Biochemist: How does a small protein cover a site where greasy side chains lie among charged ones that are costly to take out of water? The target is a DNA-binding MarR family transcriptional regulator from Paenibacillus: MESKEALEHFIMYLQTINRHLRSQMFDQQAASLTRVQWLLMRNLYRNGASTIGQLAEHLDVRSSTMSQMVDRLEKAGFAYRESSDPDARVRWVKLTEQGERVIRQTEALWAETLSEPFKQFSDAERQQLLEYMHRLSDALPSKRT

The starting design is a three-helix minibinder: PREEFEALIRQFKANKQKFIKVDLRQAAEEDEEEDDEEGAPRRRARRRRFRREKRRIERELRKLARDMLRVLLQGDFGAEDLRFVLYYILFF

In silico complex, binder last:
């Protein structure tokens, strides 16, 4: 298989797996989390406390739109803004404990969903797969600093 | 080739913004209609309308992502460009 064709297939397999995991999340979740809310919460979980500007840049939206998105998460009890009146120049957005739990539950669901297909692999095959994915992840340039 | 790739990215970001605005509009309308049992058919109809609009935008996003991938694979693009495409394609 040619290198470009192999890369196309790899990306298609990732899309298939990702689509399945999202479908499972929707089927299992009775809460009113939207895809948009989930993406924002995951970004906060991964990156930690963030300003509206940082979130807007990460998600490629205007700051006013991001402020509305954060307002929705605050109303749902999943995020809060932290600032003091004398130092209002910087306002951090953070997940609440409830917000973090939702993300952890989603990740646990994904692990459970993948557990049965993962059993087809030997221990050696699992370690090799993890090694390949780790190397691929480390090879991607970081923009988070 | 670089210019074409960047144009596709701009279109993707614009449609992503549009999707997010539709989602926020849906949330605002649901908040304004305080709900009782008698309003269930209206809530279902509203949900279907927004779902249709979001699906239309999602189809456009998928088309743009496929075009970005095609251009990426045909050109001399680096790992950062691939990471960018992967994040948009896989996480949206």
């Amino acid at each position: 298989m040619e290198s470009k064709e192999a890369l196309e297939h790899f990306i298609m397999y990732l899309q298939t797996i990702n689509r399945h995991l999202r479908s499972q999340m929707f089927d299992q979740q009775a809460a009113s989390l939207t895809r948009v809310q989930w993406l924002l919460m995951r970004n906060l979980y991964r990156n930690g406390a963030s300003t509206i500007g940082q979130l807007a840049e990460h998600l490629d939206v205007r700051s006013s739109t991001m402020s509305q998105m954060v307002d929705r998460l605050e109303k749902a009890g999943f995020a809060y803004r932290e600032s003091s009146d004398p130092d209002a120049r910087v306002r951090w957005v953070k997940l609440t404990e409830q917000g973090e739990r939702v993300i952890r539950q989603t990740e646990a669901l994904w692990a459970e969903t993948l557990s049965e297909p993962f059993k087809q692999f030997s221990d050696a095959e699992r370690q090799q797969l993890l090694e390949y994915m780790h190397r691929l992840s480390d090879a991607l340039p970081s923009k988070r600093t | 080739p670089r210019e074409e790739f960047e144009a596709l990215i701009r279109q993707f970001k614009a449609n992503k913004q549009k999707f997010i605005k539709v989602d926020l509009r849906q949330a605002a309308e649901e908040d304004e209609e305080e709900d009782d049992e008698e309003g269930a058919p209206r809530r279902r109809a509203r949900r279907r309308r927004f779902r249709r609009e979001k699906r239309r935008i999602e189809r456009e996003l998928r088309k743009l992502a496929r075009d970005m991938l095609r251009v990426l694979l045909q050109g001399d693009f680096g790992a950062e460009d691939l990471r960018f495409v992967l994040y948009y394609i896989l996480f949206f």

Structural biologist: Every structure and binding outcome here comes from a model, and none is measured. Each variant is compared with the reference, the best design so far. Residues are the binder's unless I call them the target's.

Biochemist: Do p.Ile20Leu, p.Leu73Glu and p.Leu90Ala make it a better binder?

Structural biologist: No, a worse one is predicted, with no reliable pose. Ile20 in helix 1 rests on target Val36, Thr65 and Met69, Leu73 in helix 2 on target Leu7 and Glu8, and Leu90 in helix 3 on target Leu14 and Gln15. Glutamate may repel target Glu8, and alanine may leave a gap.

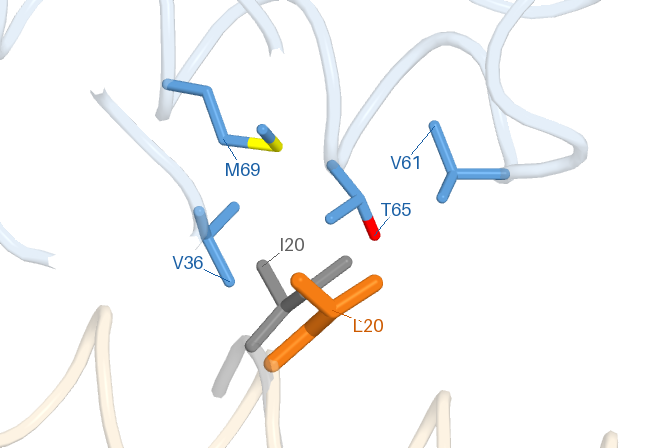
Binder p.Ile20Leu with target Val36, Thr65 and Met69, showing the old side chain gray, the new orange and target residues blue. Here and below, any dashes link polar atoms that lie close in one sampled model; the text goes by what most predictions agree on, which may be fewer bonds.

Biochemist: Would p.Ala79Phe, p.Glu80Ala, p.Leu86Ile and p.Leu90Val be a gain or a loss?

Structural biologist: Neither, as modelled, so the reference stays. In helix 3, Phe79 reaches target Leu140, position 86 eases off target Ile11, and Val90 keeps the backbone hydrogen bonds to target Asn18 and Arg22. The packing changes may cancel.

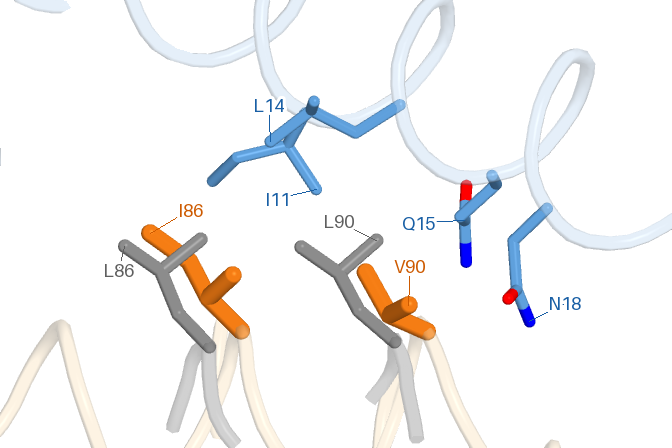
Binder p.Leu90Val and p.Leu86Ile with target Ile11, Leu14, Gln15 and Asn18.

Biochemist: In which direction do p.Leu24Phe, p.Leu69Arg, p.Arg83Lys and p.Phe91Met push binding?

Structural biologist: Downward, in the prediction, and the placement is uncertain. Leu24 lies against target Gln68 and Met69, where a ring might crowd. Leu69 covers target Ile11, probably a poor neighbour for a charge.

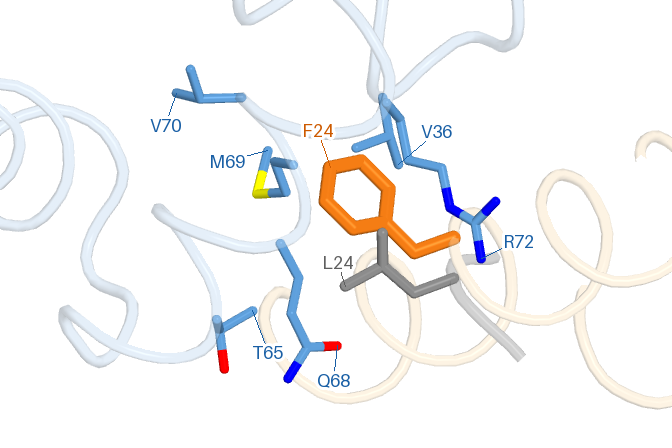
Binder p.Leu24Phe, laid onto the reference pose, with target Gln68, Met69 and Arg72.

Biochemist: Can you tell me whether p.Gln17Lys, p.Ile20Ser, p.Lys21Arg and p.Glu58Arg improve or worsen binding?

Structural biologist: They worsen predicted binding greatly, and no dependable complex emerges. Glu58 in helix 2 forms a salt bridge with target Arg35, which arginine would presumably repel. Serine also lacks Ile20's nonpolar bulk.

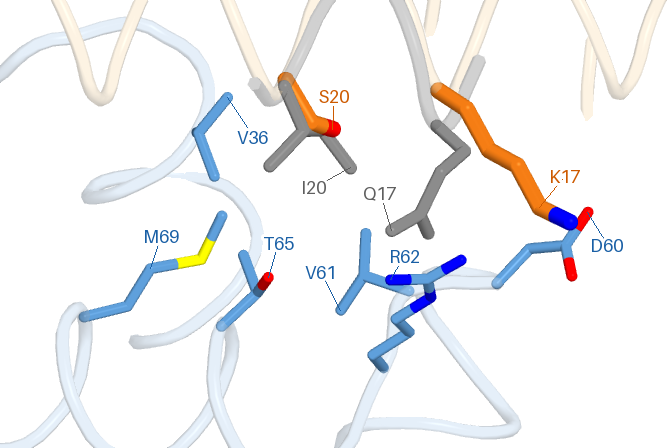
Binder p.Ile20Ser and p.Gln17Lys with target Val36, Asp60, Thr65 and Met69.

Biochemist: Would the variant with p.Lys13Glu and p.Ile20Arg bind less well than the reference?

Structural biologist: Yes, less well, says the model, which cannot place it with confidence. Lys13 pairs with target Asp60, so glutamate likely turns attraction into repulsion, while Arg20 would bring charge into a largely nonpolar patch.

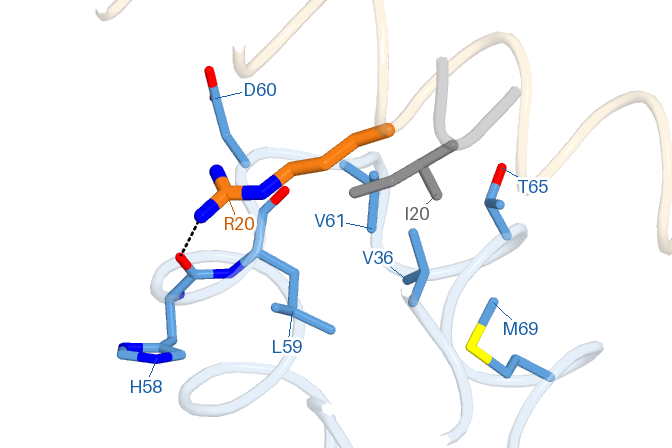
Binder p.Ile20Arg with target Val36, Asp60 and Met69.

Biochemist: Do p.Glu30Met, p.Pro41Glu, p.Leu69Val and p.Tyr87Glu make a better binder?

Structural biologist: Yes, they are predicted to, and this becomes the reference. Met30 in helix 1 picks up target Ser32, Val69 still covers target Ile11, and Asp23 gains a hydrogen bond to the backbone of target Val36, though some other contacts lapse. Positions 41 and 87 make no lasting contact; removing proline might steady helix 2.

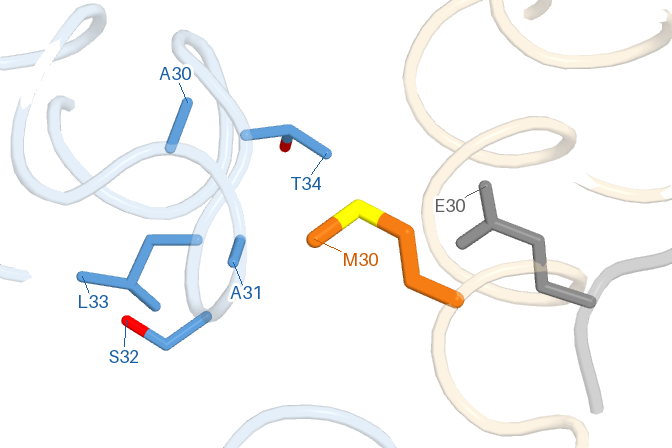
Binder p.Glu30Met with target Ser32 and Thr34, the old binder laid onto the new pose.

Biochemist: Would p.Asp23Glu, p.Ala65Ser and p.Arg83Glu be a gain or a loss?

Structural biologist: A predicted loss, with the pose unresolved. Asp23 hydrogen-bonds to target Thr34 and the target's Val36 backbone, which the longer glutamate may overshoot. Glu83 also could not replace arginine as a hydrogen-bond donor to the backbone of target Pro141.

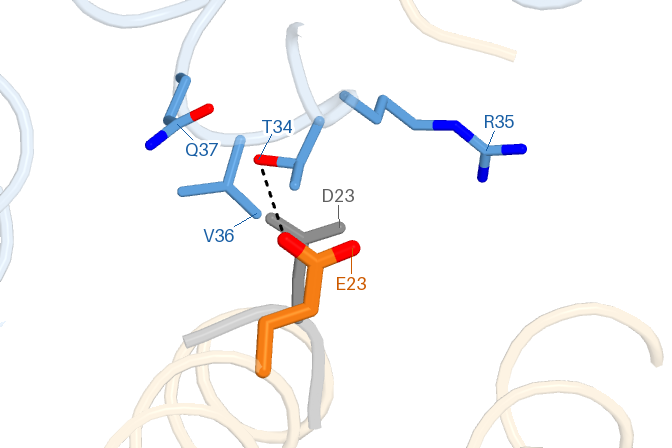
Binder p.Asp23Glu with target Thr34, Arg35 and Val36.

Biochemist: Which way do p.Ala28Ile and p.Asp31Glu push binding?

Structural biologist: Upward, as computed, and both are carried forward. In helix 1, Ile28 leans on target Arg72, which alanine only grazes. Asp31 pairs with that arginine alone, whereas Glu31 packs and forms salt bridges with both target Arg72 and Lys75. Extra reach plausibly helps at either position.

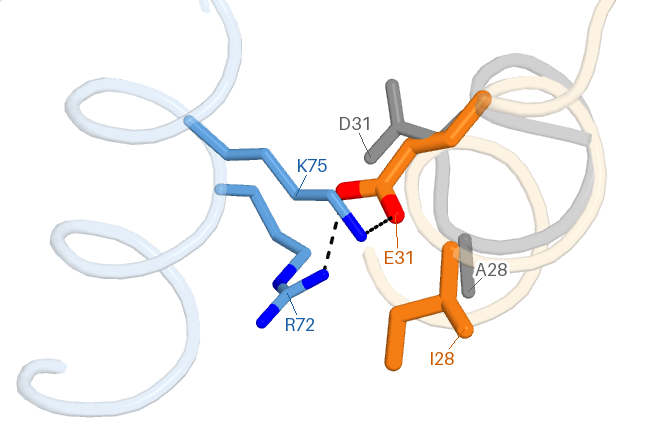
Binder p.Asp31Glu and p.Ala28Ile with target Arg72 and Lys75.

Biochemist: Do p.Lys16Gln, p.Ala27Phe and p.Arg62Phe improve or worsen binding?

Structural biologist: They worsen it sharply in the model, leaving no trustworthy pose. Ala27 brushes target Thr34, Gln37 and Arg72, so phenylalanine may not fit. Lys16's contact with target Leu59 may also suffer.

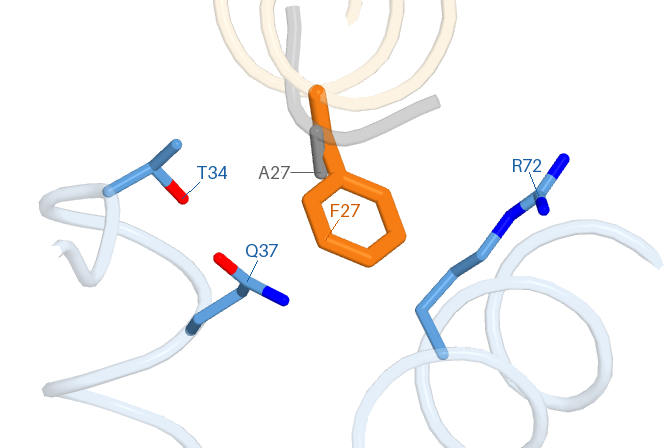
Binder p.Ala27Phe with target Thr34, Gln37 and Arg72.

Biochemist: Would the variant with p.Leu24Arg and p.Glu31Lys bind less well than the reference?

Structural biologist: Yes, weaker binding is expected. Arg24 still touches target Met69 and hydrogen-bonds to target Gln68, but Lys31 loses the salt bridges to target Arg72 and Lys75. Like charges probably keep them apart.

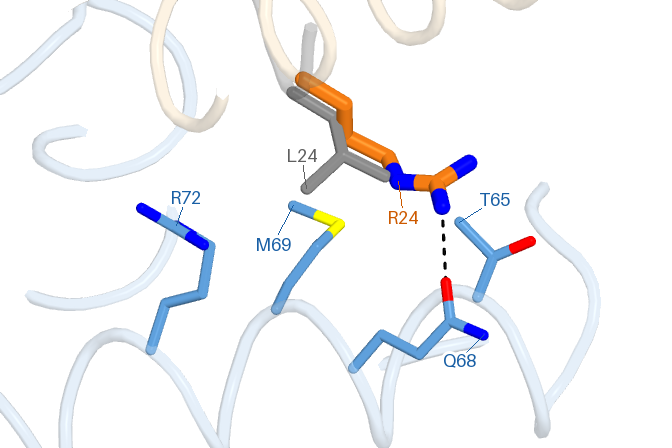
Binder p.Leu24Arg with target Thr65, Gln68 and Met69.

Biochemist: Do p.Lys16Arg, p.Arg55Ala, p.Ile89Ala and p.Phe92Ser make a better binder?

Structural biologist: Yes, by prediction, giving a new reference. Arg16 trades packing on target Leu59 for a salt bridge with target Asp60. Ala89 adds a backbone hydrogen bond to target Gln15, and terminal Ser92 keeps one to target Arg22. Smaller side chains may let helix 3 settle closer.

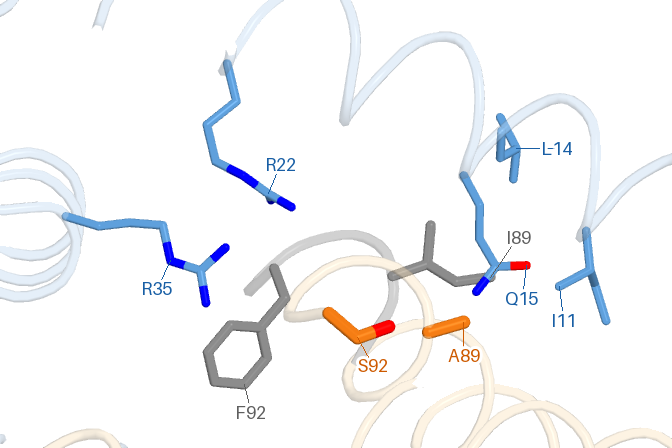
Binder p.Phe92Ser and p.Ile89Ala with target Gln15, Arg22 and Arg35.

Biochemist: Are p.Asp23Asn, p.Ala27Thr, p.Glu31Gln and p.Arg83Ser a gain or a loss?

Structural biologist: A large computed loss, without a convincing pose. Neutral amides would forfeit Glu31's salt bridges and perhaps weaken Asp23's hydrogen bonds. Serine is probably too short to replace Arg83 against target Pro141 and Lys143.

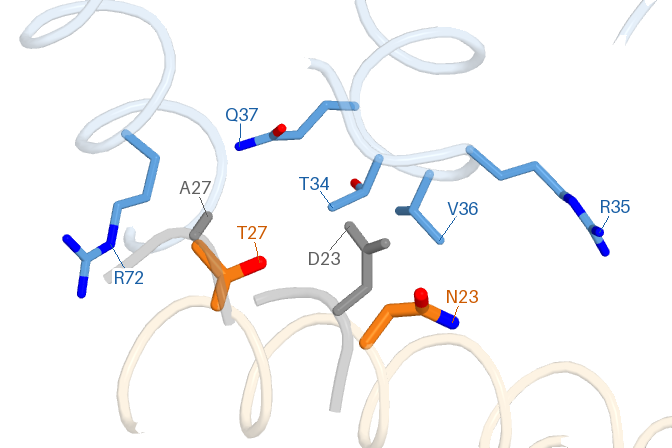
Binder p.Asp23Asn and p.Ala27Thr with target Thr34, Val36 and Arg72.

Biochemist: Where do p.Glu31Met, p.Leu73Met, p.Arg83His and p.Glu87Asp push binding?

Structural biologist: Downward, in the model. Met73 and His83 preserve the old contacts, but Met31 cannot form salt bridges with target Arg72 and Lys75, and Asp87 drops the one Glu87 now makes with target Lys143. Lost charge pairing is the likelier cause.

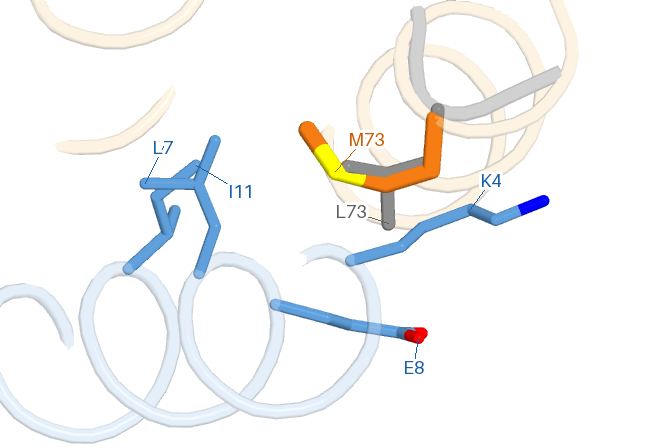
Binder p.Leu73Met with target Lys4, Leu7 and Glu8.

Biochemist: Can you tell me whether p.Arg51Lys, p.Ala65Val and p.Leu86Ile improve or worsen binding?

Structural biologist: They improve predicted binding and join the reference, though the contacts don't explain why. In helix 2, Lys51 has no steady partner and Val65 only skims target Ile11 and Gln15. Ile86 touches target Ile11 less than leucine does.

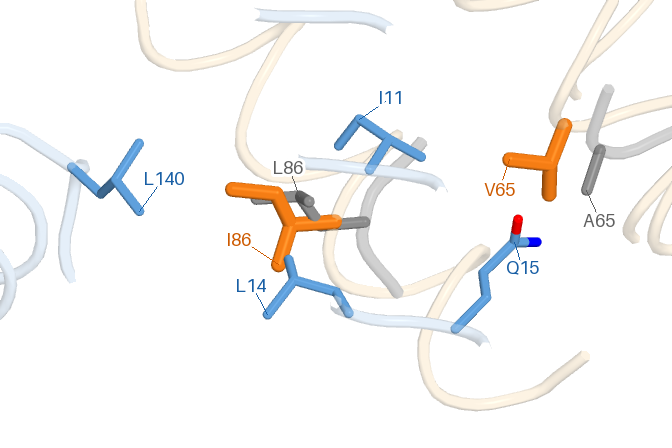
Binder p.Leu86Ile and p.Ala65Val with target Ile11, Leu14, Gln15 and Leu140.

Biochemist: Would the variant with p.Arg62His, p.Leu73Asn, p.Ala89Ser and p.Leu90Pro bind less well?

Structural biologist: Yes, less well, as modelled. Asn73 gains hydrogen bonds to target Lys4 and Glu8 but leaves target Leu7, perhaps a poor trade. Ser89 slips from target Gln15, and Pro90 loses the backbone hydrogen bond to target Asn18, possibly by distorting helix 3.

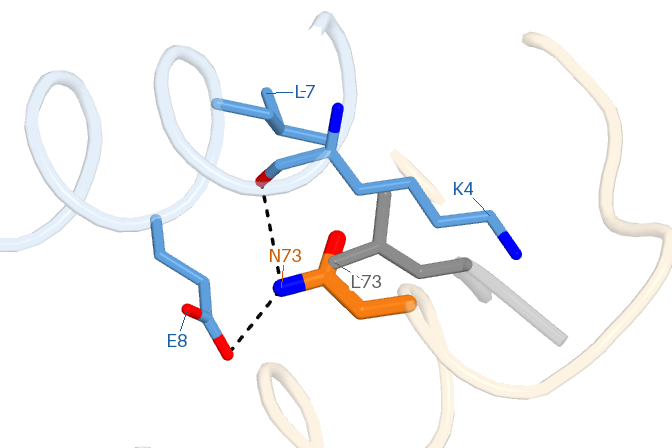
Binder p.Leu73Asn with target Lys4, Leu7 and Glu8.

Biochemist: Do p.Ile28Leu, p.Glu58Asn, p.Arg62Tyr and p.Phe91Tyr make a better binder?

Structural biologist: No, a far worse one is predicted. Asn58 reduces the salt bridge with target Arg35 to a hydrogen bond, and Tyr91 brings a hydroxyl toward nonpolar target Leu39. Either could hurt, as could Tyr62, although it removes a like charge beside target Arg19.

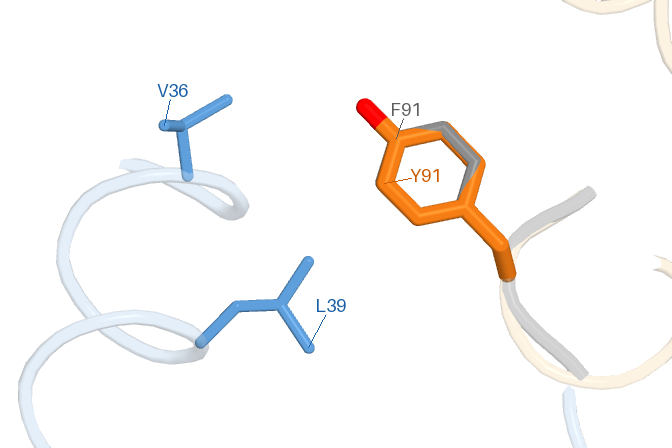
Binder p.Phe91Tyr with target Val36 and Leu39.

Biochemist: Which design comes out best?

Structural biologist: The reference completed by p.Arg51Lys, p.Ala65Val and p.Leu86Ile. Its modelled interface is confident, and it is predicted to bind far better than the start: PREEFEALIRQFKANRQKFIKVDLRQAIEMEEEEDDEEGAERRRARRRRFKREKARIERELRKLVRDMVRVLLQGDFGAEDLRFVIEYALFS

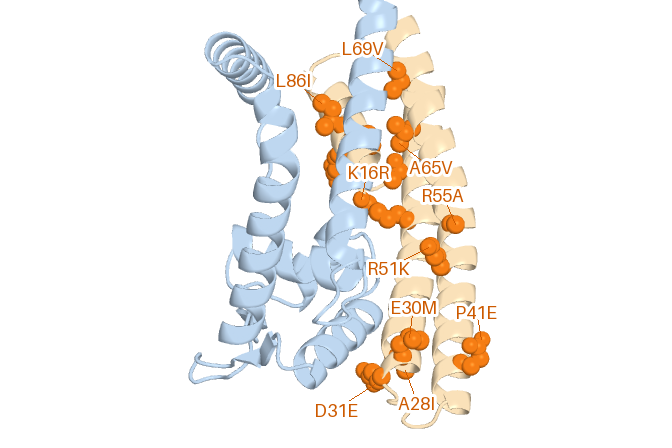
The final complex, with the target pale blue, the binder pale orange and side chains that differ from the start as orange spheres.

Biochemist: So what does this target want?

Structural biologist: The mutations come in groups, so individual preferences are inferences. The predictions favor acids facing the target's bases: Glu31 at target Arg72 and Lys75, and Glu58 at target Arg35. They also favor short Asp23, hydrogen-bonded around target Thr34, and long Arg83 against target Pro141.

For packing, they favor nonpolar side chains: Ile20 and Leu24 over target Met69, Ile28 along target Arg72, Val69 and Leu73 over target Ile11 and Leu7, and Phe91 on target Leu39. Positions 89 and 92 can be small. They disfavor neutralizing or reversing those acids, putting polar or charged groups at 20, 24, 69 or 73, and enlarging Ala27.